Engineer: The target is a Microvirga response regulator with CheY-like receiver, AAA-type ATPase and DNA-binding domains, possibly represented here by just one domain.

Target sequence: MDSTSSDLAAPSILVVDDDAGVRTAIALALRQAGYEAVPASSGEDALDLIAAADFDGLYCTIELPGQVDGWEVGTTFSFIWPDKPAVYASAVQTILPGRLRHGIFLRKPFAMDRLVRVFEAGATAASAKRQLT

Starting minibinder: MSEVEERLIKYYRDPSISNETLVEIAKAFAEEAVEELGVDPRARLAELFREHGIDISKPSSRKALIGAAIRQYLKSRR

Predicted starting complex, target first:
């Protein structure tokens, strides 16, 4: 019997993007797919949320204002939760650094259903792995 | 202040300390808070940071790592 949080509460995705329209569109798509979406408008806000709570996935734009960029958010998330899905997006970058070895990169603009499928695939893989072991 | 607490502060302030080492000391800190002192390690961490002039309102990746390590320790006790 699997008694993880997925049985009692929706999995939570941290959604980090300084563009309010993008952040809102992603949150809506994720909620419609059965996730809780926790928005952050900066890397600093994202790190505060990571310090205070657990997440089941990350969406993060690479280019963030301020002193904490998406690489720092992603490195922190992936170190804490190496087996949970992380999606990184950029209109500029084309290469995911090796230190984010479990991440999926999406070039902006991207289709929302593609974003949702990454998280759905991650959850299915984790569930299947637990059943085999 | 105990040796573990001194080391946690020292490592937190030293940018050359690896994430792995920081997580290890954070778990040792959580263990000491629970087993030796009988206190909530999250409350003790906040006190310790305040006592050493570390702005707990300022976000940092290292604070996020310590918080996560404490939560992992607390989950593993059961």
């Amino acid at each position: 019997m699997d008694s993880t949080s997925s049985d009692l509460a929706a999995p939570s995705i941290l959604v980090v993007d300084d563009d309010a329209g993008v952040r809102t569109a992603i949150a809506l798509a994720l909620r419609q797919a059965g996730y809780e979406a926790v928005p952050a408008s900066s890397g600093e806000d994202a790190l505060d949320l990571i310090a205070a709570a657990d997440f089941d996935g990350l969406y993060c734009t690479i280019e963030l204002p301020g002193q904490v960029d998406g690489w720092e958010v992603g490195t922190t998330f992936s170190f804490i939760w190496p087996d949970k899905p992380a999606v990184y997006a950029s209109a500029v970058q084309t290469i995911l650094p090796g230190r984010l070895r479990h991440g999926i990169f999406l070039r902006k603009p991207f289709a929302m259903d593609r974003l949702v499928r990454v998280f759905e695939a991650g959850a299915t893989a984790a569930s299947a792995k637990r059943q085999l072991t | 202040m105990s040796e573990v607490e001194e080391r946690l502060i020292k490592y937190y302030r030293d940018p050359s300390i690896s994430n792995e080492t920081l997580v290890e000391i954070a778990k040792a800190f959580a263990e000491e808070a629970v087993e030796e002192l009988g206190v909530d390690p999250r409350a003790r961490l906040a006190e310790l940071f305040r006592e050493h002039g570390i702005d707990i309102s300022k976000p940092s990746s290292r604070k996020a790592l310590i918080g996560a390590a404490i939560r992992q320790y607390l989950k593993s006790r059961r």

Analyst: All structures and binding outcomes here are computed predictions, not measurements.

Engineer: What does p.Val23Met + p.Ser61Leu in the binder do to binding?

Analyst: It is predicted to weaken binding, so the starting design remains the parent sequence. Binder Val23 rests against target Phe79, while Ser61 touches target Leu47 and Thr76 and hydrogen-bonds to Glu72. Leucine cannot make that bond, but the variant has no reliable modelled placement, so the cause is uncertain.

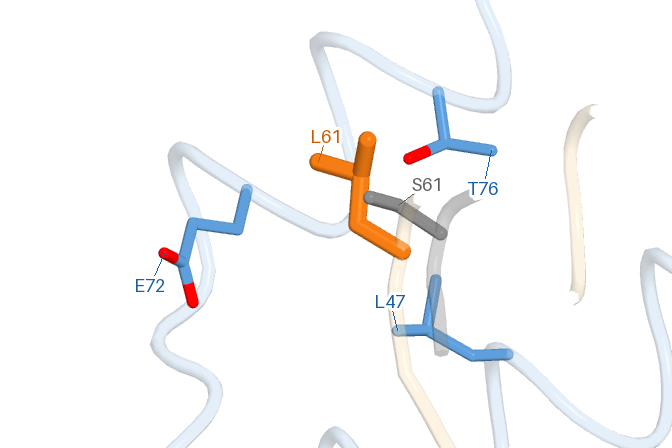
Binder p.Ser61Leu beside target Leu47, Glu72 and Thr76, with the old side chain gray, the new one orange and target residues blue. Throughout, dashed lines are the polar contacts of just the one model drawn; some don't hold up in repeat predictions, and the text doesn't count them.

Engineer: True or false: compared with the parent sequence, p.Asn19Phe + p.Pro59Ala changes binding very little.

Analyst: False; predicted binding improves greatly, and this becomes the parent sequence. Binder residue 19, in helix 2, still meets target Phe79, now with an aromatic ring that plausibly suits it better than a polar amide. In the binder's loop, Ala59 keeps proline's contact with target Glu44 but loses Asp48. Neither substitution can be credited alone.

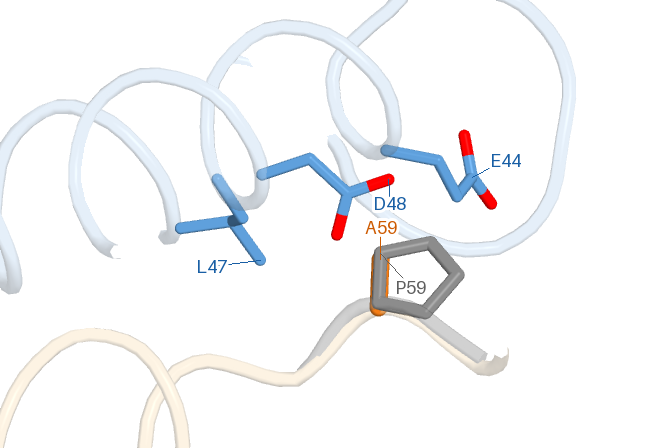
Binder p.Pro59Ala near target Glu44, Leu47 and Asp48.

Engineer: Is the interaction likely to be reinforced by p.Phe19Leu + p.Glu20Ser?

Analyst: No, it is predicted to be severely undermined, and the parent sequence stays. Binder Leu19 still reaches target Phe79, but short Ser20 only grazes the ring that glutamate lay against. Both changes probably leave Phe79 less covered.

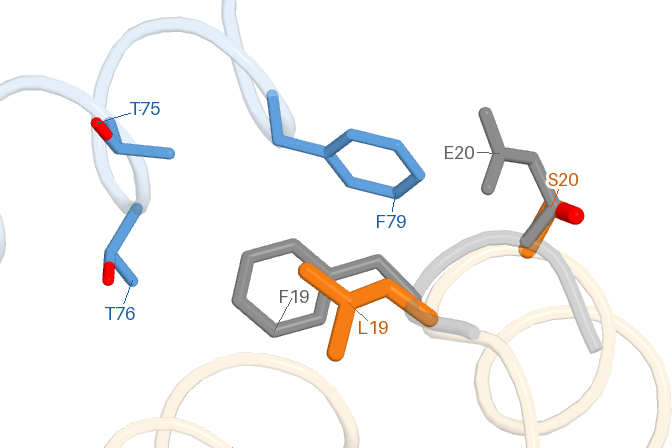
Binder p.Phe19Leu + p.Glu20Ser near target Thr75, Thr76 and Phe79.

Engineer: Statement: p.Lys10Arg + p.Arg71Lys would impair recognition of the target. True?

Analyst: True, predicted recognition suffers badly, so neither is kept. Binder position 10 makes no lasting target contact either way. In helix 4, Lys71 retains arginine's salt bridge to target Asp54 and its hydrogen bonds to the backbone of Ile50, Ala51 and Ala53, but lies less broadly against that loop. Binder Ser61 also loses target Leu47, and binder Ala64 loses target Ile50 and Ala51. Preserving charge is apparently not enough.

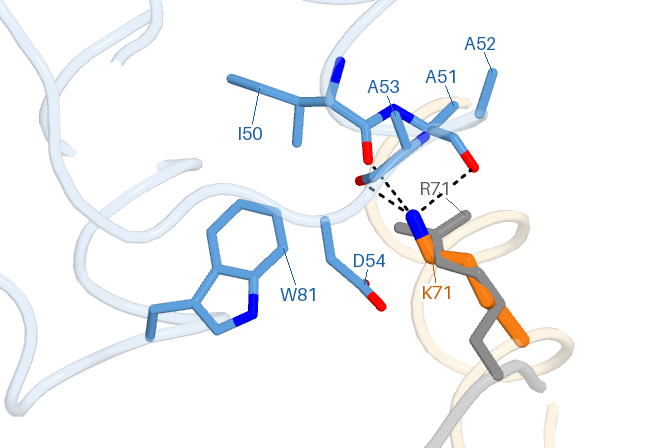
Binder p.Arg71Lys beside target Ile50 through Asp54 and Trp81.

Engineer: True or false: p.Arg71Tyr + p.Ser76Ala strengthens binding.

Analyst: False; predicted binding is essentially unchanged, and the parent sequence stands. Binder Tyr71 gives up arginine's hydrogen bonds and salt bridge but still lies across target Ala52, Ala53 and Asp54, which suggests a broad side chain can stand in for a charged one. Binder position 76 stays off the interface. Elsewhere, binder Gln72 gains a hydrogen bond to target Asp54, while binder Lys63 loses its salt bridge to target Asp48.

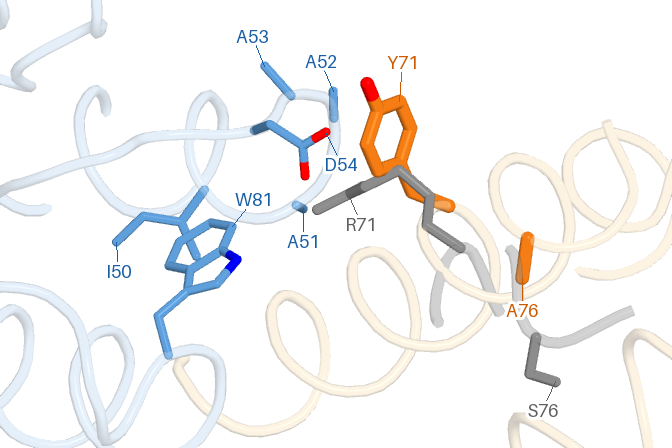
Binder p.Arg71Tyr + p.Ser76Ala, with target Ile50 through Asp54 and Trp81.

Engineer: Does p.Ser57Glu + p.Ser60Thr + p.Arg71Tyr make this binder stickier?

Analyst: No, it is modelled as about equally sticky, so nothing carries forward. Binder Tyr71 again trades polar bonds for simple surface contact. In the binder's loop, position 57 has no stable contact, and Thr60 brushes target Leu47, as serine does, plus Glu72. Binder Ser61 gains hydrogen bonds while Lys63 loses its salt bridge, so gains and losses may cancel.

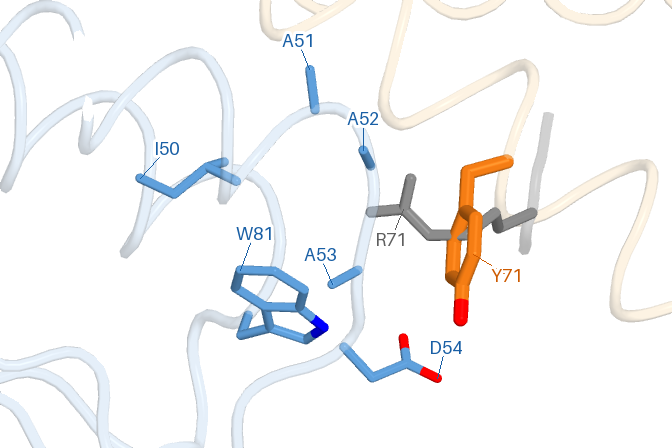
Binder p.Arg71Tyr near target Ile50 through Asp54 and Trp81.

Engineer: What does p.Val23Phe + p.Ser61Pro + p.Arg71Tyr do to binding?

Analyst: It strengthens predicted binding, giving a new parent sequence. Binder Phe23 replaces valine against target Phe79, adding another ring there. Pro61 keeps target Leu47 but drops Glu72 and Thr76; proline often suits the start of a helix, where it sits. Tyr71 covers target Ala52 through Asp54, and binder Lys63 and Ala64 lose contacts. Since the earlier Tyr71 variants were neutral, Phe23 or Pro61 may supply the gain, though neither is isolated.

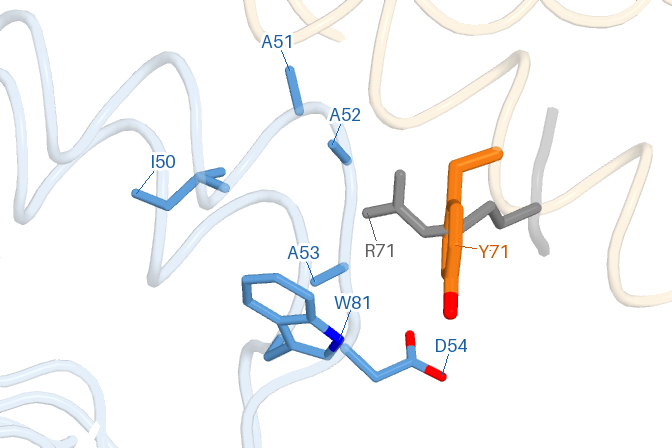
Binder p.Arg71Tyr, with target Ile50 through Asp54 and Trp81.

Engineer: True or false: p.Glu20Arg + p.Leu65Lys changes binding very little.

Analyst: False; predicted binding deteriorates sharply, and the pair is dropped. Binder Glu20 and Leu65 both touch target Phe79 in the parent sequence. The variant cannot be placed with confidence, but putting positive charges against that nonpolar patch is a plausible cause.

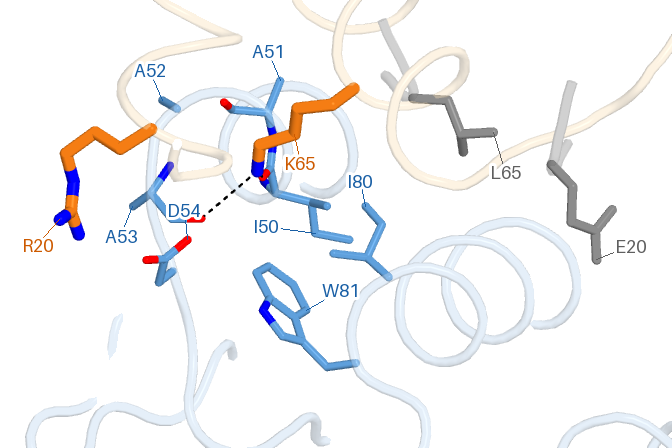
Binder p.Leu65Lys + p.Glu20Arg, with target Ile50 through Asp54, Ile80 and Trp81.

Engineer: Is the interaction likely to be reinforced by p.Ile56Val + p.Ser60Thr?

Analyst: Yes, it is predicted to be reinforced, and both enter the parent sequence. Binder loop position 56 has no persistent target contact before or after, and Thr60, like serine, only skims target Leu47. The contacts do not explain the gain.

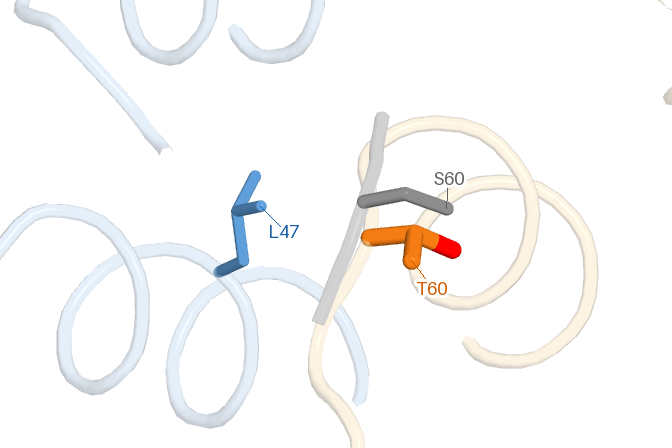
Binder p.Ser60Thr beside target Leu47.

Engineer: Statement: p.Phe19Arg + p.Phe23Tyr + p.Lys58Met would impair recognition. True?

Analyst: True, modelled recognition is heavily impaired, so the parent sequence holds. Binder Arg19 still meets target Thr75 and Phe79, Tyr23 still meets Phe79, and loop residue 58 remains at the fringe of target Gln67. With the same partners throughout, the added charge and hydroxyl beside Phe79 may be the problem.

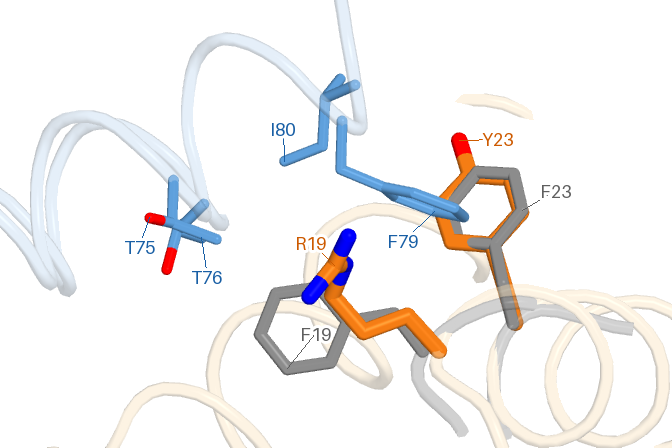
Binder p.Phe19Arg + p.Phe23Tyr near target Thr75, Thr76, Phe79 and Ile80.

Engineer: True or false: p.Arg42Trp + p.Gly67Trp strengthens binding.

Analyst: False; predicted binding gets much weaker, and both are discarded. Binder Trp67 presses on target Ala51, which glycine hardly reaches, and its bulk may crowd helix 4 against the target. Position 42, in helix 3, stays away from the interface, though tryptophan there could disturb the binder's fold.

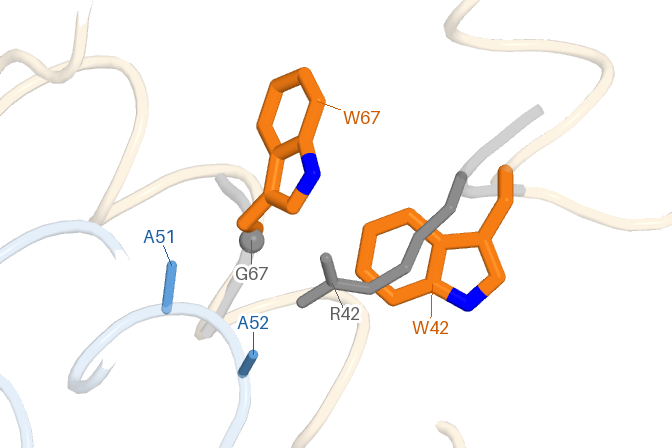
Binder p.Gly67Trp + p.Arg42Trp, with target Ala51 and Ala52.

Engineer: Does p.Phe19Leu + p.Arg42Lys + p.Leu65Ile make this binder stickier?

Analyst: No, it is expected to be less sticky, leaving the parent sequence in place. Binder Leu19 keeps target Phe79 but loses Thr75. Ile65 touches target Phe79 and Ile80 as leucine does, and position 42 remains out of contact. Both Leu19 variants fare worse, hinting that the larger ring matters, though other substitutions accompany it each time.

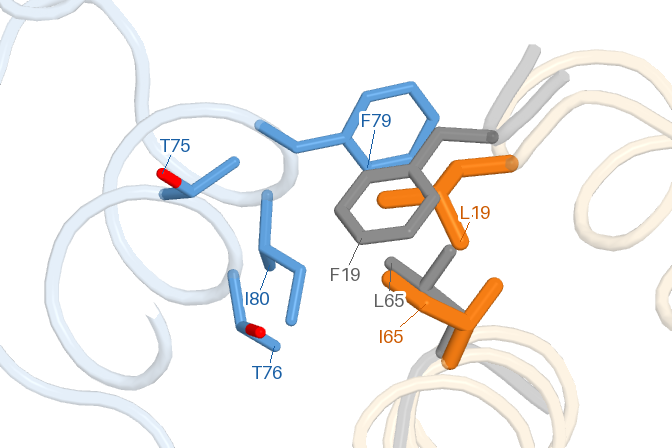
Binder p.Leu65Ile + p.Phe19Leu near target Thr75, Thr76, Phe79 and Ile80.

Engineer: What does p.Phe19His + p.Leu65Arg do to binding?

Analyst: It weakens predicted binding greatly and is not adopted. Binder Phe19 and Leu65 together cover target Thr75, Phe79 and Ile80, whereas the variant has no dependable binding arrangement. As with Lys65, polar groups probably suit this greasy surface poorly.

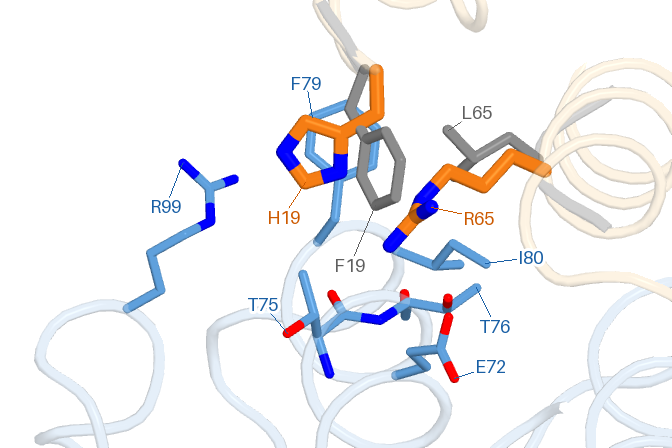
Binder p.Leu65Arg + p.Phe19His laid onto the parent sequence's pose, with target Glu72, Thr75, Thr76, Phe79, Ile80 and Arg99.

Engineer: True or false: p.Glu20Met + p.Ala59Lys changes binding very little.

Analyst: False; computed binding deteriorates, so the parent sequence is retained. Binder Met20 touches target Phe79 as glutamate does. Lys59 keeps target Glu44 and adds a salt bridge to Asp48. These contacts do not account for the loss, though an exposed salt bridge often gains little because water competes for both charges.

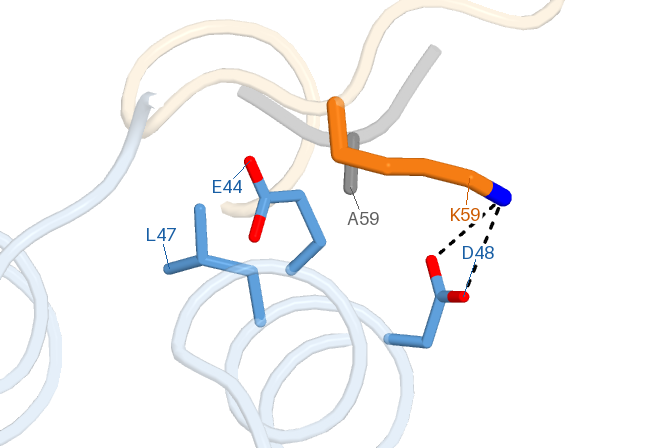
Binder p.Ala59Lys beside target Glu44, Leu47 and Asp48.

Engineer: Is the interaction likely to be reinforced by p.Phe23His + p.Tyr71Glu?

Analyst: No, it is predicted to be strongly undermined, and neither is kept. Binder His23 offers target Phe79 a more polar ring. Glu71 leaves target Ala52 through Asp54 and merely grazes Ala51, perhaps repelled by Asp54. Binder Leu65 also loses target Ile80.

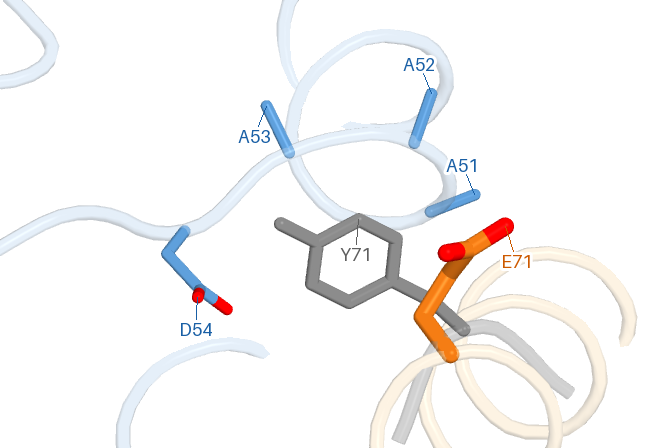
Binder p.Tyr71Glu near target Ala51 through Asp54.

Engineer: Statement: p.Arg42His + p.Ala64Leu would impair recognition. True?

Analyst: True, predicted recognition falls steeply, and the parent sequence stays. Binder Ala64 sits against target Leu47, while Arg42 makes no regular contact. Leucine may be too large at 64, but the variant's placement is too uncertain to confirm that.

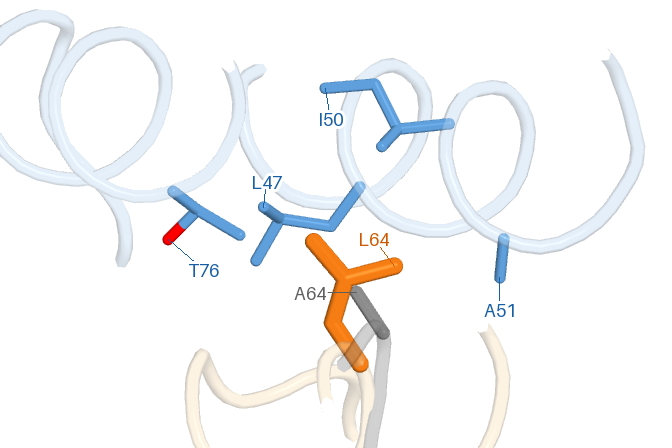
Binder p.Ala64Leu near target Leu47, Ile50, Ala51 and Thr76.

Engineer: Which design comes out best?

Analyst: The one carrying p.Asn19Phe + p.Val23Phe + p.Ile56Val + p.Pro59Ala + p.Ser60Thr + p.Ser61Pro + p.Arg71Tyr. It is predicted to bind far better than the start, with a confidently modelled interface.

Final sequence: MSEVEERLIKYYRDPSISFETLFEIAKAFAEEAVEELGVDPRARLAELFREHGIDVSKATPRKALIGAAIYQYLKSRR

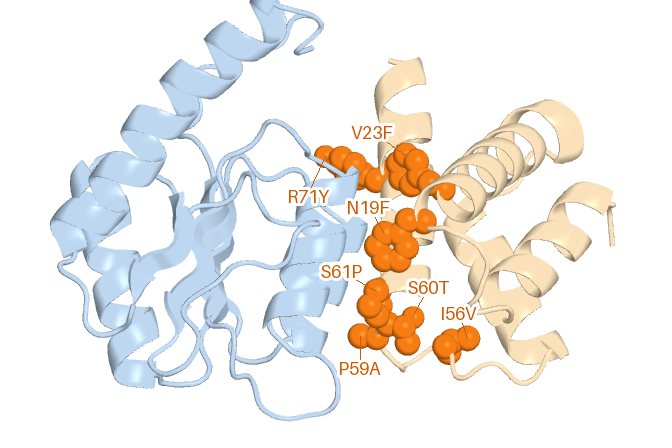
The final complex, with the target pale blue, the binder pale orange and side chains that differ from the start as orange spheres.

Engineer: What does this target want from a binder?

Analyst: The predictions favor nonpolar cover around target Phe79 and Ile80, supplied by binder Phe19, Phe23, Leu65 and Ala68, with Glu20 alongside. Near target Glu44 and Leu47, they favor compact residues: binder Ala59, Pro61 and Ala64. Target Ala52 through Asp54 suits a broad side chain at binder 71, tyrosine or arginine, while binder Lys75 pairs with Asp54.

Because substitutions come in groups, individual preferences remain inferences. The predictions argue against polar or charged replacements at binder 19, 23 and 65, bulk at 64 and 67, and lysine or glutamate at 71. An added contact or salt bridge does not by itself mean better predicted binding.